The surface that this binder covers is mixed. Exposed aromatic rings and greasy side chains sit on helices and nearby loops, acidic residues lie to one side, and a tryptophan-bearing loop lies to the other. The target is the YubB ferredoxin-like domain-containing protein from Bacillota, and the binder is an antibody Fv made of VH and VL. No laboratory measurements stand behind this account: the structures and the binding outcomes are all computed.

Target sequence: MGKCYFEFEINNNDRFSKLQKFFYVIKEEKSKENIIADDSKWIGYFEEDVLVKFWWPTSDELNEYAKQWKETPINERFTSPKLQRPWDFESMIDAFSNGEYDFVSCERISNGKGKIEFNPWAWPYGGSSAFRALIEYHGFKILSEVV

Starting binder, VH and VL: VH: QVQLPESGPRLVKPSETLSLTCSVSGEPMNNHDIHYTWIRQHPGKGLEWIGNINLNGNTKYSPSLKTRLTISIDTSKNQFYLRLNSATAADTAVYYCARRPYGNKIRGVYLNAMDVWGQGTTVTVSS VL: DIVMTQSPLSLPVTPGEPASISCRSSQSLLNGKGNNILDWYLQKPGQSPQLLIYLASDRASGVPDRFSGSGSGTYFTLKISRVEAEDVGVYYCMQSYRLPLTFGQGTKVEIK

The two are predicted to dock like this:
Amino acid sequence: MGKCYFEFEINNNDRFSKLQKFFYVIKEEKSKENIIADDSKWIGYFEEDVLVKFWWPTSDELNEYAKQWKETPINERFTSPKLQRPWDFESMIDAFSNGEYDFVSCERISNGKGKIEFNPWAWPYGGSSAFRALIEYHGFKILSEVV
Amino acid sequence: QVQLPESGPRLVKPSETLSLTCSVSGEPMNNHDIHYTWIRQHPGKGLEWIGNINLNGNTKYSPSLKTRLTISIDTSKNQFYLRLNSATAADTAVYYCARRPYGNKIRGVYLNAMDVWGQGTTVTVSS
Amino acid sequence: DIVMTQSPLSLPVTPGEPASISCRSSQSLLNGKGNNILDWYLQKPGQSPQLLIYLASDRASGVPDRFSGSGSGTYFTLKISRVEAEDVGVYYCMQSYRLPLTFGQGTKVEIK
């Protein structure tokens, strides 16, 4: 069974430790099928300068986005400037909850390099871009991936 | 606006390599949530998935073609490629490229489909 | 592999009448988020396939509302409420939930 992974630079050890803590908490809760996509539960695992990188929509903003999405031709939805947004924080948590994969590990593999591993049982397993956002919003540069 | 024209030789001799190019126009290849896909259609038959590739060169191949198949990508040229070694008459088909976006980053919206296809190019494998 | 089975394989129609095509998968296509990862494509004569329906029931841009998709799990239906001459072609269902990606055999819709 080939595992999927991201390898990334670690440029801040404290930031990595916080990423690692979040990873293992959500891993445990996913294994118990207990992830609740509730901002208030998860916010405390992230530093302020990570949190500001996410989109934090109101209900009205979500409704307007969904309207613009439906009104935009499907082949333009990924290039339209009006639809370009960072990850909705709750959507990232939800993607981890519903992704068809097990979290495996988040570990330092050498000086200045970390690795997140996960093991999907379906494809496209809910996609890998939630992991990409998690890593990049912590300020880490992705060096390689198998997804 | 987005277009994916296929190009390459229309006649390939048996045992030679079938090589095709898909040129993506109307958008840059810079979205990690878009995968690029090869599909073929044999004469008078249905559609067959060949394989996918992402921006980082990670591939997924049809098991039936895997041993002969290489898909590659060059994001600086906005192109991805199909190579099928040791061609036989059974590889005669219309070959399509397509893009396949996946989107779940915003609550209430979701997409997973081949939303843009090329026009197709016919490849005949014959002596 | 998930096997996709369409019925009927040939569907002669009279313009103005409804049409229905079924698609059955050998495994559930319902993901953990509650979405059915099932598409419908139409290949008109001499053209490449075009996306018609995704997520079992969502119409692609520009698709008339006479087309509707429904179903869940392992059984899906595409309906055309009133067939028009421009609707002729081969309809394919496809699953993109598990590799390899697999298509139904196609349903040829033609005017009788």

Residues are counted sequentially along each chain, not by an antibody numbering scheme. In the starting model, the long CDR-H3 of VH does much of the work. Its Arg107 forms salt bridges with target Asp88 and Glu90, while Ile106, Val109 and Leu111 lie against target aromatics, including Tyr65 and Trp69. VL reaches target Glu100 and Trp123. The starting design is the first running best.

### Candidate 1: VH 99 and VL 101

I'd be much obliged if you could tell me whether VH p.Arg99Tyr + VL p.Leu101Trp improves the affinity of this binder for the target.

Prediction: No, affinity drops, and by a large margin. The running best is unchanged. In CDR-H3, Arg99 hydrogen-bonds to the backbone of target Asn75; in CDR-L3, Leu101 rests against target Trp123. The model cannot place either replacement reliably. Losing the arginine's hydrogen bond may contribute, but the pair does not show which mutation matters more.

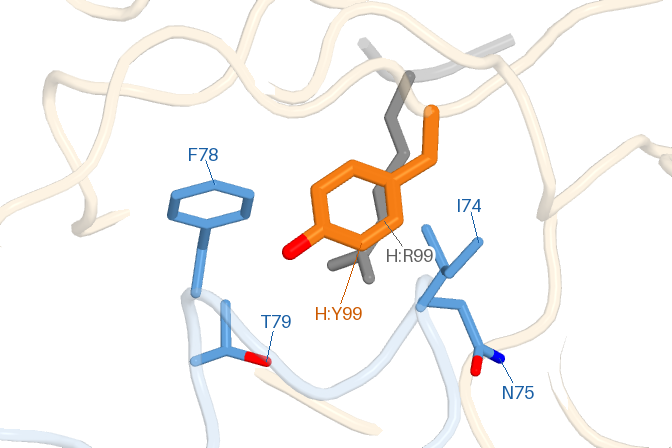
VH p.Arg99Tyr, with the old side chain in gray, the new one in orange and target residues Ile74, Asn75, Phe78 and Thr79 in blue. These views use one predicted model apiece and draw its polar contacts as dashes; the description keeps to bonds found in a majority of the models.

### Candidate 2: VH 103

How would binding to the target shift if the binder took on VH p.Gly103Tyr?

Prediction: It would probably strengthen, so Tyr103 joins the running best. Gly103, in CDR-H3, only grazes target Phe78. Tyr103 lies against Trp69 and Phe78 and hydrogen-bonds to Tyr65. A likely reason is that a large, mostly nonpolar side chain now covers aromatic surface that glycine leaves open. A few contacts elsewhere are lost, including one between VH Leu111 and target Ile74.

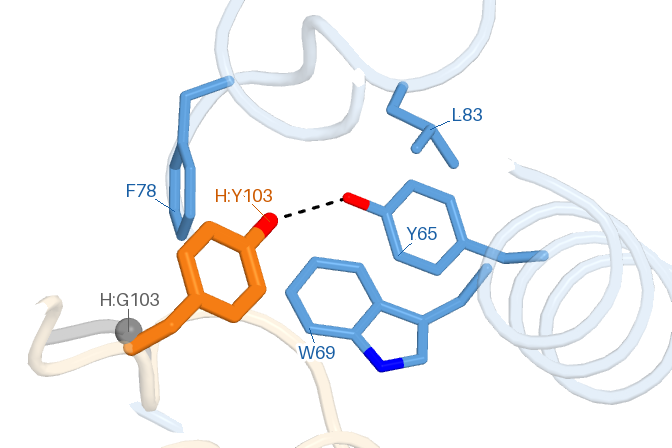
VH p.Gly103Tyr beside target residues Tyr65, Trp69, Phe78 and Leu83.

### Candidate 3: VH 58, VH 106 and VL 99

Choose one label for VH p.Asn58Arg + VH p.Ile106Leu + VL p.Leu99Thr: beneficial, detrimental, or neutral.

Prediction: Detrimental, strongly so; the running best stays. In CDR-H2, Asn58 hydrogen-bonds to the backbone of target Val147, whereas Arg58 makes only marginal contacts. In CDR-H3, Leu106 keeps Ile106's contacts with Trp55 and Tyr65 and adds Leu62 and Asp88. In CDR-L3, Thr99 still touches Trp123. The lost Asn58 hydrogen bond may play a part, but the contacts do not fully explain so large a fall.

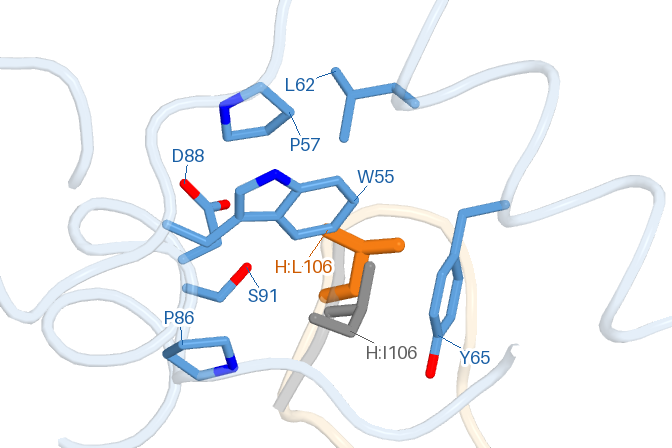
VH p.Ile106Leu with target residues Trp55, Pro57, Leu62, Tyr65, Pro86, Asp88 and Ser91.

### Candidate 4: VH 31, VH 103 and VL 33

Compare the VH p.Asn31Arg + VH p.Tyr103Arg + VL p.Lys33Thr variant with the running best: which binds the target more tightly?

Prediction: The running best does, by a wide margin, and it carries on. Asn31, in CDR-H1, only skims target Phe78. Tyr103 covers Trp69 and Phe78, while Lys33, in CDR-L1, forms a salt bridge with target Asp94. None of the three new side chains settles into a dependable position. Putting a charge where Tyr103 meets aromatic surface is a plausible cost, though the trio cannot isolate it.

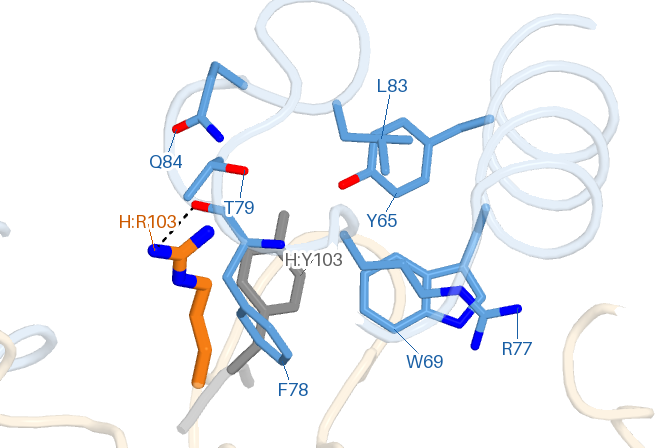
VH p.Tyr103Arg near target residues Tyr65, Trp69, Arg77, Phe78, Thr79, Leu83 and Gln84.

### Candidate 5: VH 101, VH 103 and VL 98

Hey, VH p.Pro101Arg + VH p.Tyr103Trp + VL p.Arg98Phe: good idea or bad idea for binding?

Prediction: Bad idea; binding drops heavily, and the running best holds. In CDR-H3, Arg101 still lies against target Phe78, as Pro101 does, but Trp103 keeps no steady contact with the target. In CDR-L3, Phe98 gains contact with Trp121. Nearby, VH Arg99 loses its hydrogen bond to the backbone of Ile74 and its contact with Phe78. Trp103 is aromatic too, so perhaps its larger size suits this spot poorly; the combination leaves that open.

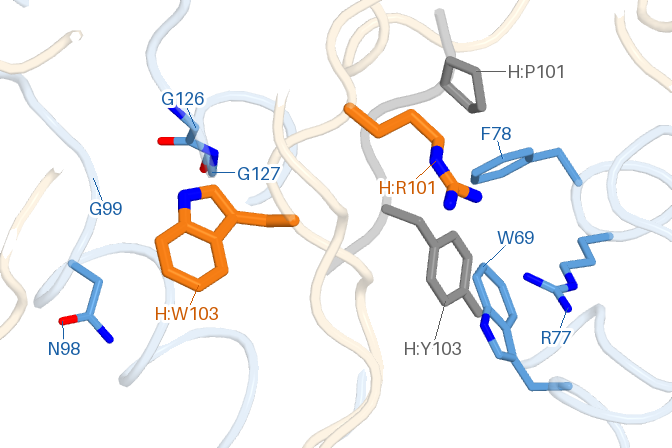
VH p.Pro101Arg and p.Tyr103Trp with target residues Trp69, Arg77, Phe78, Asn98, Gly99, Gly126 and Gly127.

### Candidate 6: VH 103, 107 and 109

Would VH p.Tyr103Asn + VH p.Arg107Pro + VH p.Val109Phe leave the binder binding the target any differently from the running best?

Prediction: Yes, much more weakly, so none of the three is kept. All lie in CDR-H3. Asn103 keeps Phe78 but loses Tyr65 and Trp69. Pro107 keeps only contact with Asp88, giving up the salt bridges to Asp88 and Glu90. Phe109 touches the same Tyr65, Ala66 and Trp69 as Val109. Loss of Arg107's positive charge beside two acids is a reasonable suspect, not an isolated cause.

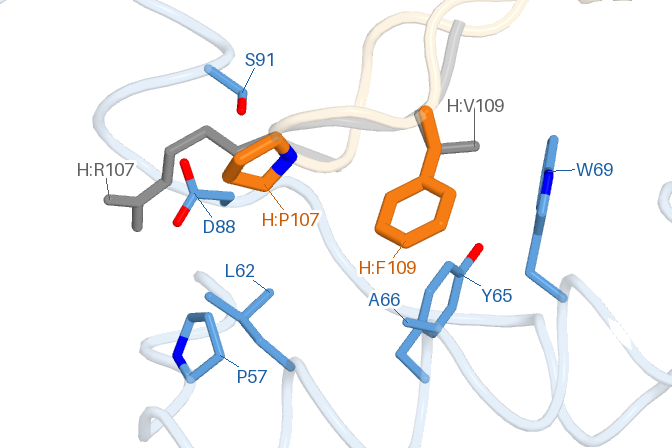
VH p.Arg107Pro and p.Val109Phe with target residues Pro57, Leu62, Tyr65, Ala66, Trp69, Asp88 and Ser91.

### Candidate 7: VH 107 and VL 61

I'd be much obliged if you could tell me whether VH p.Arg107Asp + VL p.Ser61Arg improves the affinity of this binder for the target.

Prediction: No, affinity drops sharply, and the running best remains. Arg107 pairs with target Asp88 and Glu90; Ser61, in CDR-L2, rests against Ile74. Neither new side chain is placed with confidence. Asp107 would bring negative charge towards two acids, so repulsion is a likely contributor, although Arg61 changes at the same time.

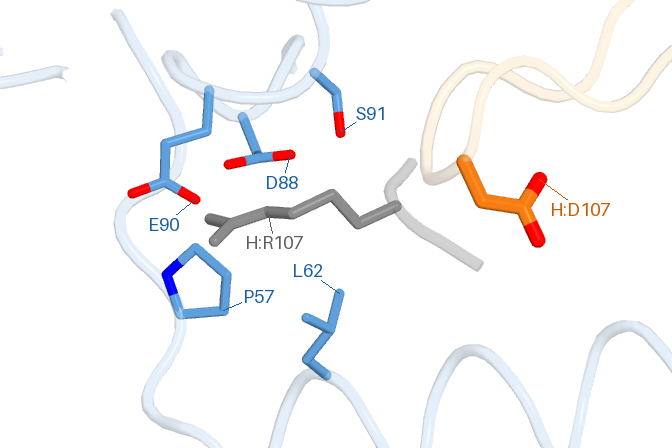
VH p.Arg107Asp with target residues Pro57, Leu62, Asp88, Glu90 and Ser91.

### Candidate 8: VL 60 and 61

How would binding to the target shift if the binder took on VL p.Ala60Phe + VL p.Ser61Tyr?

Prediction: It would probably not shift, so the running best is retained. Both residues are in CDR-L2. Phe60 now lies against target Ile74, which Ala60 only brushes. Tyr61 spreads from Ile74 to Lys70, Thr72, Pro73 and Arg77. VH Asp115 loses its contact with Ile74, but the contacts do not explain why so much added coverage brings no predicted gain.

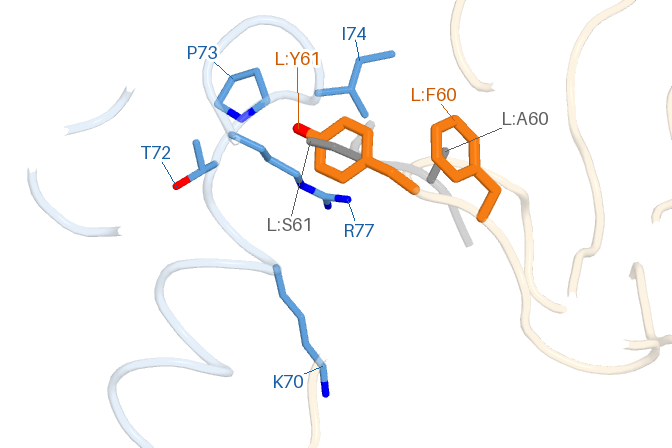
VL p.Ala60Phe and p.Ser61Tyr with target residues Lys70, Thr72, Pro73, Ile74 and Arg77.

### Candidate 9: VH 108 and VL 97

Choose one label for VH p.Gly108Leu + VL p.Tyr97Arg: beneficial, detrimental, or neutral.

Prediction: Beneficial, and both mutations enter the running best. In CDR-H3, Gly108 has no steady target contact, while Leu108 lies against Leu62, Asn63 and Ala66. In CDR-L3, Tyr97's hydrogen bond to target Glu100 gives way to a salt bridge from Arg97. Added nonpolar contact and opposite charges could both help; the shares are unknown.

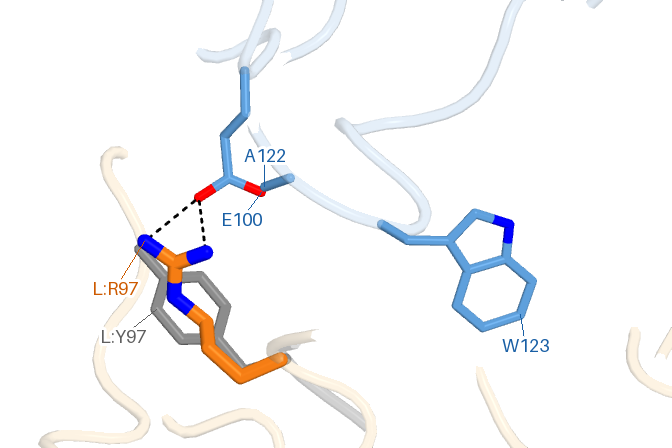
VL p.Tyr97Arg with target residues Glu100, Ala122 and Trp123.

### Candidate 10: VH 60, VH 100 and VL 97

Compare the VH p.Lys60Arg + VH p.Arg100Leu + VL p.Arg97Tyr variant with the running best: which binds the target more tightly?

Prediction: Neither; they look equivalent, and the running best is kept. In CDR-H2, Arg60 stays on target Trp123 and adds a hydrogen bond to the backbone of Val147. In CDR-H3, Leu100 also stays on Trp123. Tyr97 restores the hydrogen bond to Glu100 in place of the salt bridge. These preserved contacts fit a level result, though opposing effects could be hidden.

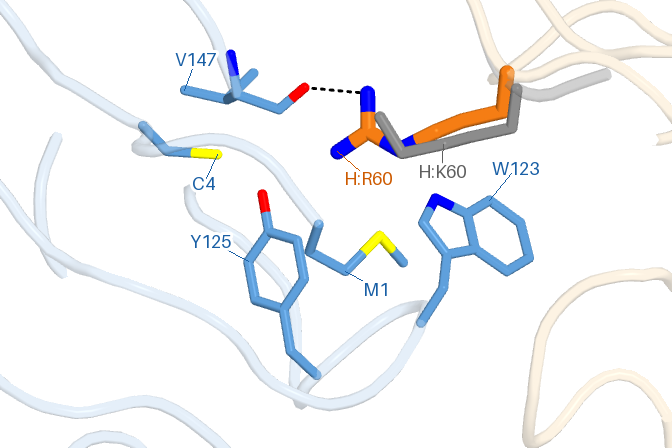
VH p.Lys60Arg with target residues Met1, Cys4, Trp123, Tyr125 and Val147.

### Candidate 11: VH 60, VH 104 and VL 99

Hey, VH p.Lys60Arg + VH p.Asn104Glu + VL p.Leu99Asp: good idea or bad idea for binding?

Prediction: Good idea, affinity rises, and all three mutations are carried forward. Arg60 keeps Trp123. In CDR-H3, Glu104 trades Asn104's hydrogen bond to the backbone of Gly126 for contact with Trp87. In CDR-L3, Asp99 still touches Trp123 and adds a backbone-to-backbone hydrogen bond there. VL Arg98 gains a salt bridge with target Glu100, a charge pairing that may help. No single mutation earns the credit.

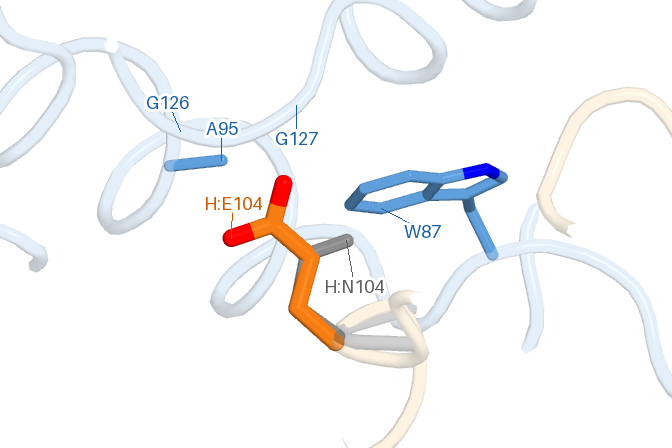
VH p.Asn104Glu with target residues Trp87, Ala95, Gly126 and Gly127.

### Candidate 12: VH 32 and 106

Would VH p.His32Lys + VH p.Ile106Tyr leave the binder binding the target any differently from the running best?

Prediction: Yes, far more weakly, so the running best stands. In CDR-H1, His32 hydrogen-bonds to target Arg132; Lys32 scarcely reaches it. In CDR-H3, Tyr106 keeps Trp55 and Tyr65 and gains Pro86, Trp87, Asp88 and hydrogen bonds to the backbone of Arg85 and Pro86. Positive Lys32 facing positive Arg132 may be one cost, but Tyr106 is not cleared of blame.

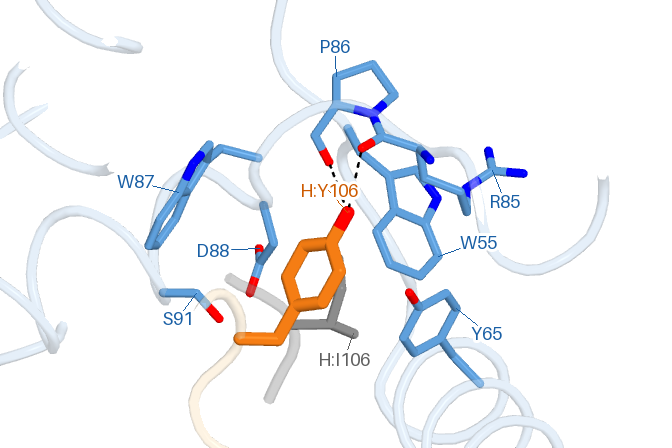
VH p.Ile106Tyr with target residues Trp55, Tyr65, Arg85, Pro86, Trp87, Asp88 and Ser91.

### Candidate 13: VH 103

I'd be much obliged if you could tell me whether VH p.Tyr103Met improves the affinity of this binder for the target.

Prediction: No, affinity is steady, and Tyr103 stays in the running best. Met103 keeps contact with Trp69 but loses Phe78 and the hydrogen bond to Tyr65. Methionine is also sizable and nonpolar, which may be enough here; the hydrogen bond does not look essential.

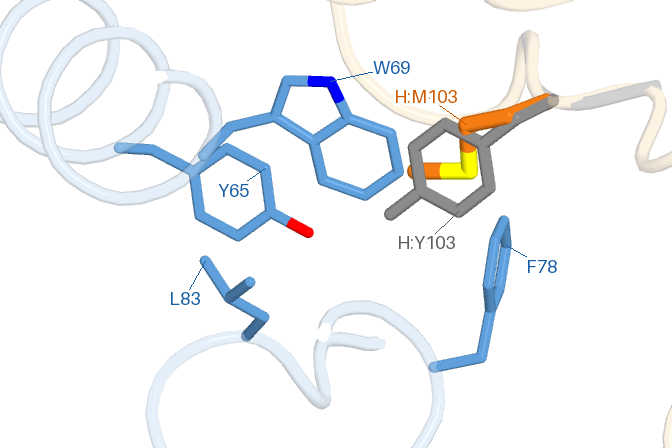
VH p.Tyr103Met with target residues Tyr65, Trp69, Phe78 and Leu83.

### Candidate 14: VL 54

How would binding to the target shift if the binder took on VL p.Tyr54Asp?

Prediction: It would probably not shift, and the running best is unchanged. Tyr54, a framework residue, makes only slight contact with target Trp69 and Arg77, and Asp54 has no steady contact. With so little interaction to lose, a level result is unsurprising.

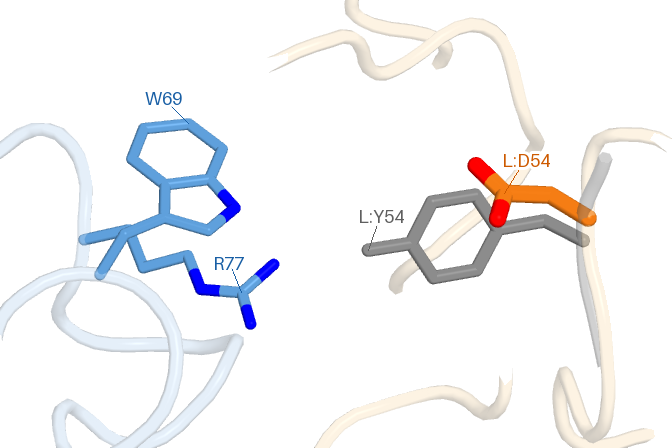
VL p.Tyr54Asp with target residues Trp69 and Arg77.

### The overall best

The overall best is the design reached with candidate 11. It carries VH p.Lys60Arg, p.Gly103Tyr, p.Asn104Glu and p.Gly108Leu, plus VL p.Tyr97Arg and p.Leu99Asp. It is predicted to bind far better than the starting design.

Final binder, VH and VL: VH: QVQLPESGPRLVKPSETLSLTCSVSGEPMNNHDIHYTWIRQHPGKGLEWIGNINLNGNTRYSPSLKTRLTISIDTSKNQFYLRLNSATAADTAVYYCARRPYYEKIRLVYLNAMDVWGQGTTVTVSS VL: DIVMTQSPLSLPVTPGEPASISCRSSQSLLNGKGNNILDWYLQKPGQSPQLLIYLASDRASGVPDRFSGSGSGTYFTLKISRVEAEDVGVYYCMQSRRDPLTFGQGTKVEIK

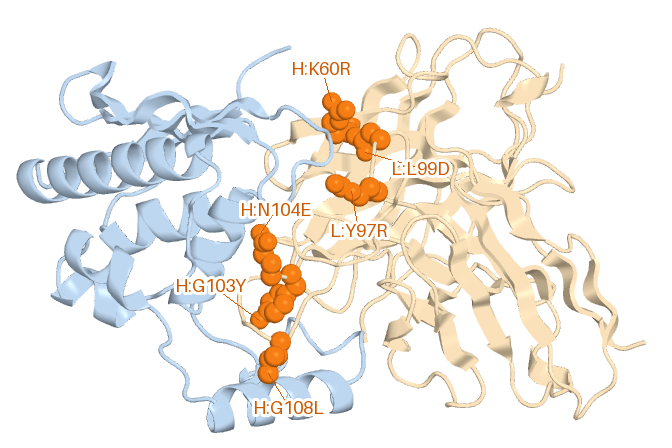
The whole final complex, with the target in pale blue, the binder in pale orange and the side chains that differ from the start as orange spheres.

### What this target wants from a binder

The predictions favor a CDR-H3 that covers the target's aromatic and nonpolar patch. At VH 103, a sizable nonpolar or aromatic side chain suits Trp69: Tyr beats Gly on its own, and Met matches Tyr. Arg, Asn and Trp appear there only in losing combinations, so caution is fair but proof is lacking. Leu at VH 108 is promising against Leu62 and Ala66, though it arrived with another mutation.

Beside target Asp88 and Glu90, the predictions favor keeping Arg at VH 107; both combinations that remove its positive charge fall sharply. Near Glu100, Arg or Tyr at VL 97 looks workable. Near Arg132, it seems wise to keep His at VH 32 and avoid added positive charge. Keeping Arg99 and Asn58 in VH, with their hydrogen bonds to the target's backbone, is also the cautious choice.

Around Trp123, Lys or Arg at VH 60 keeps contact, and Asp at VL 99 is compatible with a gain. VL 54, 60 and 61 offer less: the larger side chains tried together at 60 and 61 add contacts without predicted benefit. More contact alone is not a reliable guide here.